Scientist: The site on this target, the ADP-forming succinyl-CoA ligase beta subunit from Alphaproteobacteria, mixes charged side chains with tyrosines and methionines. How does a minibinder cover the greasy parts without stranding a charge away from water?

The target sequence is MQASNPVTSSLKEDFDLLCSAVRQAGDLCMRYFGQSPQHWEKEKNQPVSEADIAVNDLLHQQLQTPRPDYGWLSEETPDARHRLSCARVWVVDPIDGTKAFIQGKPEFTISVALVENRRPIGAVVHNPAKQEFYSAMLGMGAKCNDKPVRITARQTLENSRICGYEKMFAYEGWAHLWPQLTVENRNSVAYRLALVAGGQFDATLIMNAKNDWDIAAGDLLVHEAGGVVCGLDFKKLTYNNKATRHSGLMAGSDILMSEFATRIEHIKHKL

The starting 70-residue binder is MSEEEAEELIEELDREAEEAIREVKDKERRIEVSFKLILSYQDLEDAGSDNFEEYAREMKRLIEEVRRGR

A model of the two together, with the target as the first chain:
Amino acid sequence: MQASNPVTSSLKEDFDLLCSAVRQAGDLCMRYFGQSPQHWEKEKNQPVSEADIAVNDLLHQQLQTPRPDYGWLSEETPDARHRLSCARVWVVDPIDGTKAFIQGKPEFTISVALVENRRPIGAVVHNPAKQEFYSAMLGMGAKCNDKPVRITARQTLENSRICGYEKMFAYEGWAHLWPQLTVENRNSVAYRLALVAGGQFDATLIMNAKNDWDIAAGDLLVHEAGGVVCGLDFKKLTYNNKATRHSGLMAGSDILMSEFATRIEHIKHKL
Amino acid sequence: MSEEEAEELIEELDREAEEAIREVKDKERRIEVSFKLILSYQDLEDAGSDNFEEYAREMKRLIEEVRRGR
């Protein structure tokens, strides 16, 4: 019996298309990233606005045009209900970490996920400035530059490396003290998740609201690298819902997420 | 807004938030408002060009609310 909305392309074919599209988008980003920000700010719209639009348009042309029956959810495209009825949906952040992009810091990323049944099945997070290409296809593990990556083997919080905001850990309201941590921030949320998947950080904690396009690709990367991504309610996140915002998330090993959960439980009750 | 102007505003609001929090005498209230301001700062730090001004206005409003109920 044929499905009512059949998908005729294999996951492998879609993944290859995804990787090709994001590599082209990365090259395009670098044309804008190499320009002087002061030139743009004085005479035209902010360079990031032109770059966001250009990269969004390229990704749409490369991903959506060959897959006209797929949905489209992008930070740079007005949202529409059509995606809710699609079997597969592209979830796109053309440039995640625009502040870093404007400042000339190599911490911005392109984030694209292929979502089916409200979960990511293919993902790329690409930092073109650092030549880092994180990818995952469901069930096939996570890679960076075609080499397998995994989360760290760290089993205790003490001296762990957390990608996050240092003031959050110093916050007076924690019922349980955090041990000594090394805390560093990256402007791109997708990059924070990719770095956890790649073993550069042990975990990340994000307590402010984020959208599908910030998270979905990184979720699959962490999952395929042997880790966990969950909301502040400790449940798996789902994507391509009518509402695209999430109130927060955390990512890392099962063991470290247990340590986070005991601390967050007290904050959660006070929210 | 230029990147330089945005950075100056972020630094100003961060300083104002810290000052406002220090002025709150009641510990339970200070814990609540500092959490809200920390989250607001993170929204501002993570903001793109499309929503930076909105998050800046929200943070200003929260700071004023904290000072009013000091």

Colleague: Every structure and outcome here comes from a prediction model, not a measurement, and real binding may differ. Each trial edits the baseline, meaning the best binder so far.

Scientist: Take Ile31Val/Ile38Glu/Gly69Glu. On the binder's second helix, Ile31 lies against target Tyr171, Glu172 and Gly173, and Ile38 against target Met168 and Tyr171. Gly69, on the third helix, has no steady contact.

Colleague: It ranks far lower, and the binder cannot be placed reliably. A carboxylate against methionine and an aromatic ring is a likely cause, though the edits aren't separated.

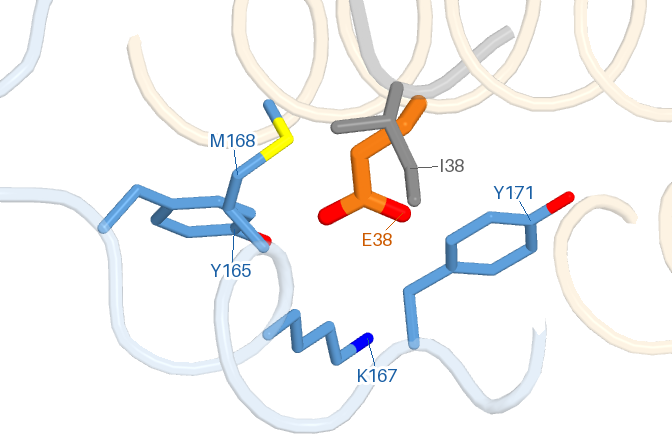
Ile38Glu beside target Tyr165, Lys167, Met168 and Tyr171, with the old side chain gray, the new one orange and target residues blue. Here and below, any dashes link polar atoms that lie close in one sampled model; some don't hold up in repeat predictions, and the text doesn't count them.

Scientist: What about Asp46Ser? This second-helix aspartate forms salt bridges with target Arg192 and Lys210 and a hydrogen bond with target Asn208.

Colleague: That is expected to be a much weaker binder, and no dependable arrangement emerges. Serine is short and neutral, so it presumably cannot hold the two positive side chains.

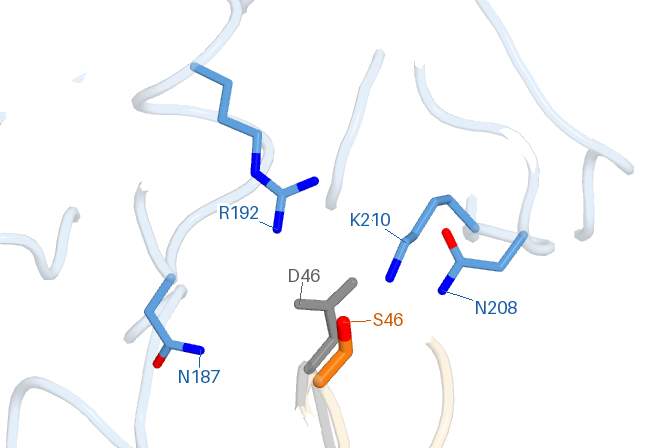
Asp46Ser, overlaid on the baseline pose, near target Arg192, Asn208 and Lys210.

Scientist: And Asp46Glu, facing those same partners?

Colleague: It ranks about level. Glutamate keeps both salt bridges and the hydrogen bond, although binder Glu45 loses a backbone hydrogen bond with target Asn187. Charge seems to matter more here than exact length. The baseline keeps aspartate.

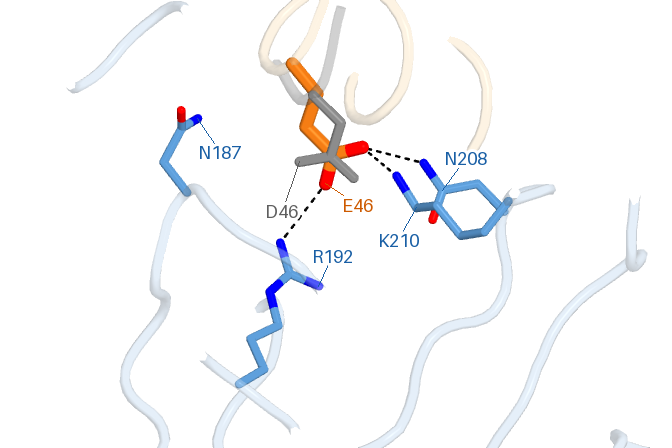
Asp46Glu among target Asn187, Arg192, Asn208 and Lys210.

Scientist: Next is Ser2Val/Ile10Asp/Ser49His. In the binder, Ser2 has no steady partner, first-helix Ile10 grazes target Lys99, and loop residue Ser49 brushes target Val48 and Thr98.

Colleague: The calculation strongly disfavors it. The binder shifts, with His49 resting on target Ile102 while Val2 and Asp10 make no lasting contact. Replacing a helical isoleucine with aspartate may disturb the binder's own packing, but this trial cannot single that out.

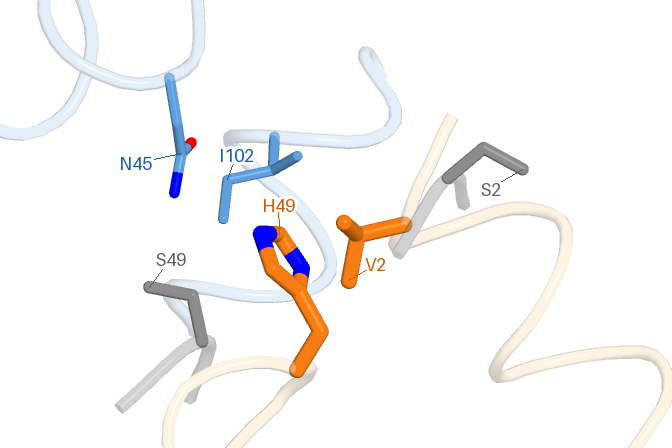
Ser49His and Ser2Val near target Asn45 and Ile102, with the old binder overlaid on the new pose.

Scientist: How does Asp43Asn fare? That second-helix aspartate hydrogen-bonds to target Asn208.

Colleague: Its rank is essentially unchanged, so the baseline stands. The amide keeps that bond, suggesting that the charge is dispensable. Elsewhere, binder Glu3 gains a hydrogen bond to target Gln103, and binder Glu45 loses its bond to target Asn187.

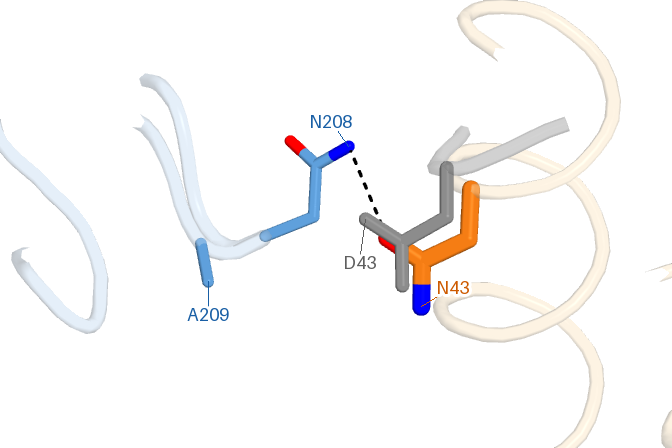
Asp43Asn beside target Asn208 and Ala209.

Scientist: What about Ser2Thr, at the binder's N-terminus, where serine touches nothing consistently?

Colleague: It is neither favored nor disfavored, and isn't kept. Threonine skims target Gln38 and Trp40, and binder Gln42 gains a hydrogen bond to target Asn208. These additions apparently count for little.

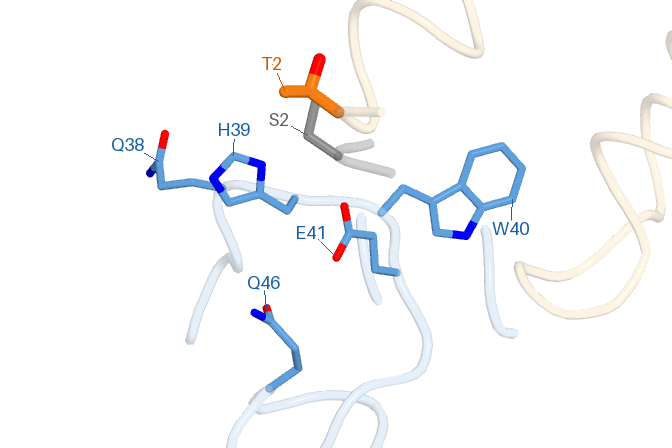
Ser2Thr near target Gln38, His39 and Trp40.

Scientist: Consider Glu18Tyr/Leu39Val/Ser49Gln. On the binder's first helix, Glu18 pairs with target Lys167. On its second, Leu39 sits against target Met207 and Asn208, while Ser49 has only its glancing loop contacts.

Colleague: This ranks far lower. The binder moves: Tyr18 meets target Tyr171, Val39 retains only target Asn208, and Gln49 finds no steady partner. New contacts form, but binder Arg30 loses its salt bridge to target Glu172, and binder Ile31 its backbone hydrogen bond with target Tyr171. Removing a charge pair and shortening a hydrophobic side chain could both contribute.

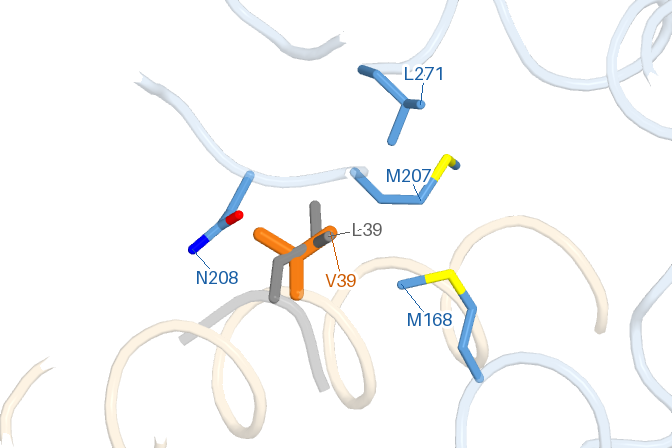
Leu39Val beside target Met168, Met207, Asn208 and Leu271.

Scientist: Ile31Phe puts a ring where isoleucine meets the target loop from Tyr171 to Gly173. What happens?

Colleague: It ranks about the same, so isoleucine stays. Phenylalanine preserves the backbone hydrogen bond with target Tyr171 and lies against target Glu172, Gly173 and Lys268. There seems to be room for bulk, but no reward for it.

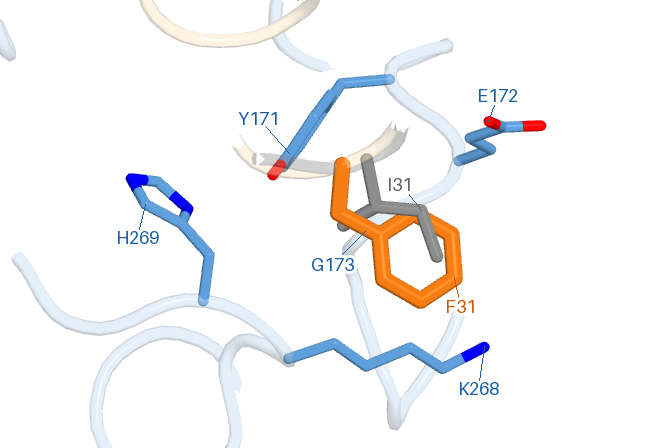
Ile31Phe with target Tyr171, Glu172, Gly173 and Lys268.

Scientist: And Met1Tyr? The binder's first residue has no stable contact with the target.

Colleague: The calculation has no real preference, and methionine remains. Tyrosine only grazes target Lys44, probably burying too little surface at the chain's end to matter.

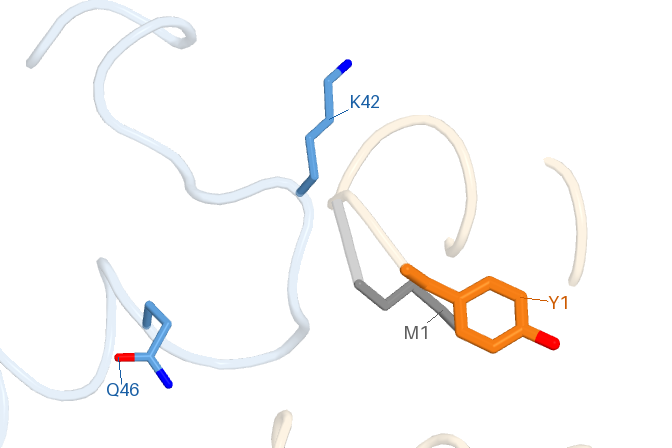
Met1Tyr near target Lys42 and Gln46.

Scientist: Now Ile31Val/Ile38Glu/Gln42Asp. Both binder isoleucines touch target Tyr171, and Gln42, further along the same helix, rests on target Tyr165.

Colleague: It is expected to be a far weaker binder, with no reliable placement. Both trials containing Ile31Val/Ile38Glu fare alike, which casts suspicion on that pair without isolating either edit. Adding acids to this largely nonpolar face probably carries a heavy cost in lost hydration.

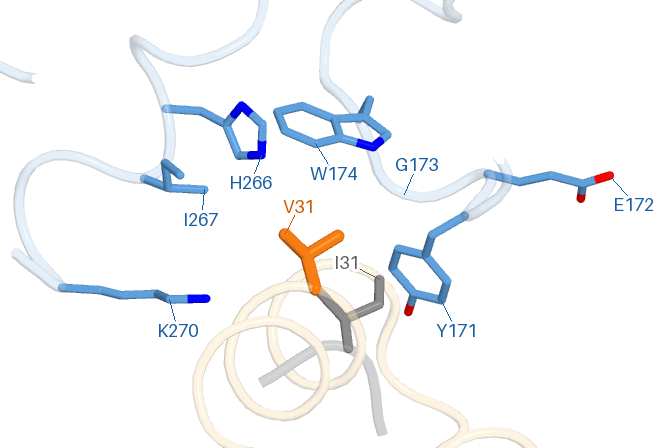
Ile31Val with target Tyr171, Glu172, Gly173 and Ile267.

Scientist: What of Ile10Asn/Asp43His/Asp50Ser? Binder Ile10 just reaches target Lys99, binder Asp43 bonds to target Asn208, and the binder's loop residue Asp50 lies near a like charge, target Glu76.

Colleague: It is heavily disfavored, and the prediction settles on no trustworthy pose. Any relief from repulsion is evidently outweighed. Ile10 again becomes polar, which fits a structural role, but histidine's bulk or the loop edit could also be responsible.

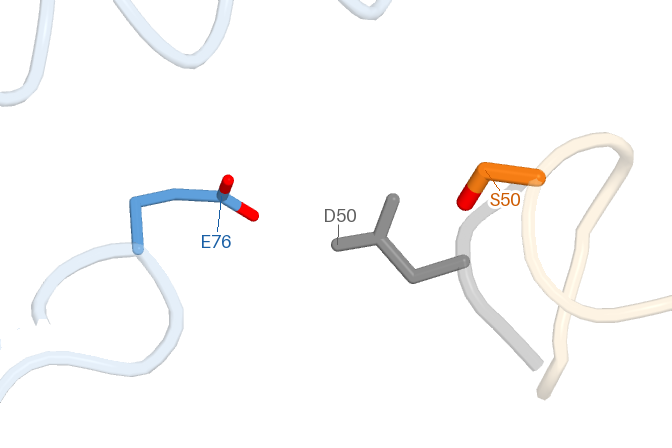
Asp50Ser, overlaid on the baseline pose, near target Glu76.

Scientist: Asp14Glu lengthens a first-helix acid that forms a salt bridge with target Lys167. Does that matter?

Colleague: The rank hardly moves, and the edit isn't adopted. Glutamate keeps the bridge and adds some packing against that lysine, so either acid seems to serve.

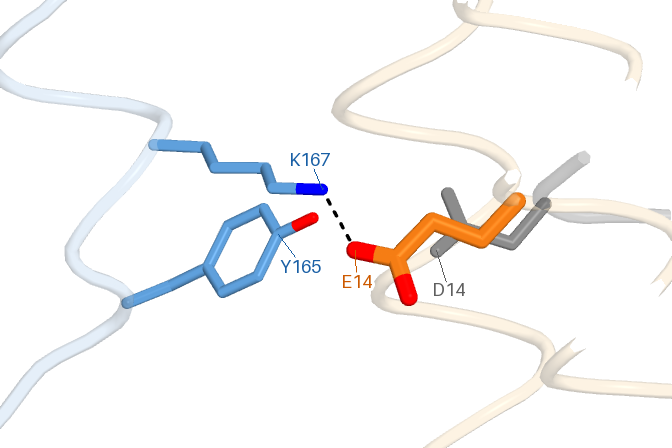
Asp14Glu beside target Tyr165 and Lys167.

Scientist: Next is Glu3Met/Asp43Asn/Gly48Thr. In the binder, first-helix Glu3 leans on target Gln103, Asp43 bonds to target Asn208, and loop residue Gly48 brushes target Thr98.

Colleague: This is expected to be a stronger binder, and all three edits enter the baseline. Met3 nestles against target Trp40, Lys99, Ile102 and Gln103. Asn43 keeps its hydrogen bond, and Thr48 lightly touches target Trp40, Glu75 and Thr98. Binder Leu39 trades target Asn208 for Met168, and binder Asp50 gains a salt bridge with target Lys42.

Flexible, nonpolar methionine suits a tryptophan and isoleucine surface, making it a plausible source of the gain. Asp43Asn alone is neutral, but the shares of the other edits aren't separated.

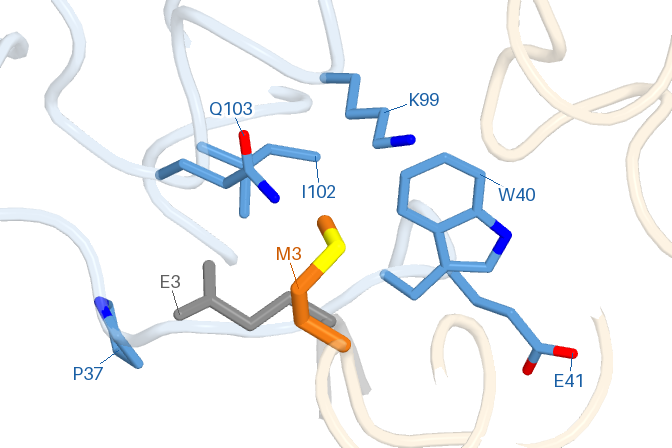
Glu3Met among target Trp40, Lys99, Ile102 and Gln103.

Scientist: From that baseline, what does Asn43Tyr do? The asparagine hydrogen-bonds to target Asn208.

Colleague: It ranks about equally, so asparagine stays. Tyrosine lies against target Asn208 and Ala209 and bonds to the latter's backbone, while binder Leu39 returns from target Met168 to Asn208. That looks like an even exchange of contacts, and it argues against bulk alone being a problem here.

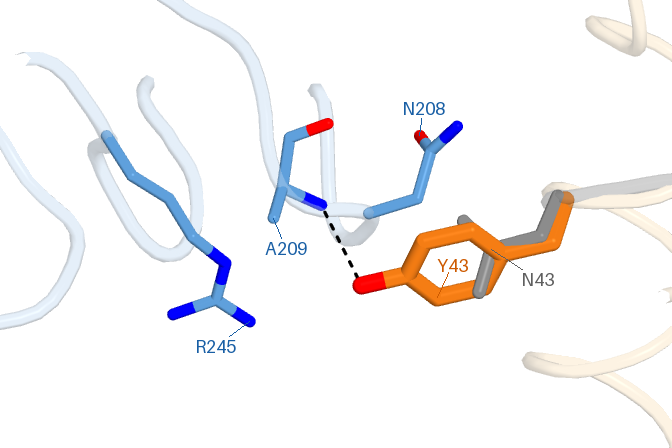
Asn43Tyr with target Asn208, Ala209 and Arg245.

Scientist: Then Lys27Leu/Ile31Met/Asp46Leu, all on the binder's second helix. Lys27 skims target Glu172, and Ile31 lies along that same target loop. Asp46 bridges target Arg192 and Lys210 and hydrogen-bonds to target Tyr165 and Asn208.

Colleague: It ranks lower and is dropped. Leu27 has no steady contact, and Met31 keeps isoleucine's partners. Leu46 touches target Asn187, Val189 and Lys210 but makes none of the polar bonds, and binder Arg30 loses target Glu172. The missing acid is the likeliest cause, consistent with the serine and glutamate trials, although the other edits may contribute.

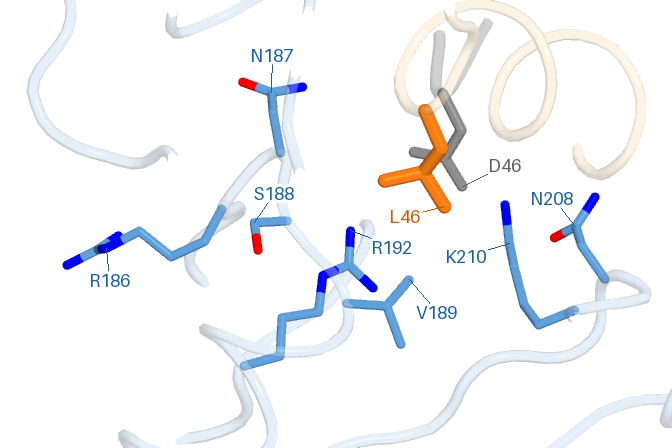
Asp46Leu among target Asn187, Val189, Arg192 and Lys210.

Scientist: How about Asp50Glu? This loop aspartate now pairs with target Lys42 while staying close to target Glu76.

Colleague: The calculation treats the two about alike, and aspartate is retained. Glutamate has no persistent target contact. Perhaps losing an attraction and a repulsion cancels out, or this salt bridge is simply worth little.

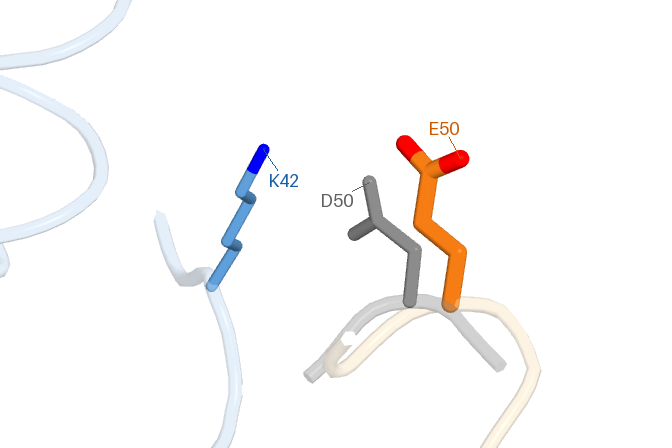
Asp50Glu near target Lys42.

Scientist: And Gln42Val? In the baseline, this second-helix glutamine lies against target Tyr165 and Asn208.

Colleague: It is favored by the calculation and becomes the baseline. Valine keeps both partners. Binder Ile38 gains contact with target Lys167, while binder Phe35 loses target Met168 and binder Asp50 loses target Lys42. The contacts alone don't explain the gain. A compact nonpolar group may cover the tyrosine without the cost of stripping water from an amide.

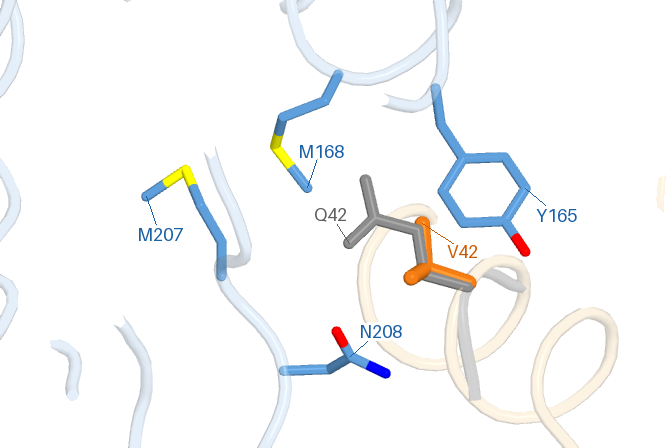
Gln42Val with target Tyr165, Met168, Met207 and Asn208.

Scientist: Which design is best overall?

Colleague: The one carrying Glu3Met/Gln42Val/Asp43Asn/Gly48Thr. It ranks far higher than the start, and its interface is predicted with confidence.

Its sequence is MSMEEAEELIEELDREAEEAIREVKDKERRIEVSFKLILSYVNLEDATSDNFEEYAREMKRLIEEVRRGR

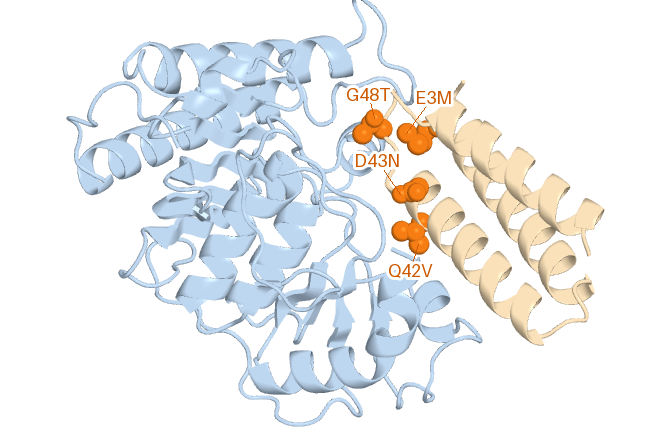
The whole final complex, with the target pale blue, the binder pale orange and side chains that differ from the start as orange spheres.

Scientist: So what does this target want from a binder?

Colleague: The predictions favor a second helix with a nonpolar face and an acid at its end. Binder Ile31, Phe35, Ile38, Leu39 and Val42 together cover target Tyr165, Met168, Tyr171 and Met207. Binder position 46 carries the clearest requirement: aspartate or glutamate to meet target Arg192 and Lys210.

On the first helix, the favored design sets Met3 against target Trp40 and Ile102. Charge pairs surround the packing: binder Glu7 and Glu45 meet target Lys99, binder Asp14 and Glu18 meet target Lys167, and binder Arg30 meets target Glu172. Binder position 43 accepts aspartate, asparagine or tyrosine as a hydrogen-bonding group, and position 31 tolerates a larger hydrophobic side chain.

The predictions disfavor removing the acid at binder position 46. With less certainty, because those edits come in groups, they also argue against acids at 38 and 42, polar residues at 10, shorter side chains at 31 and 39, and giving up the acid at 18.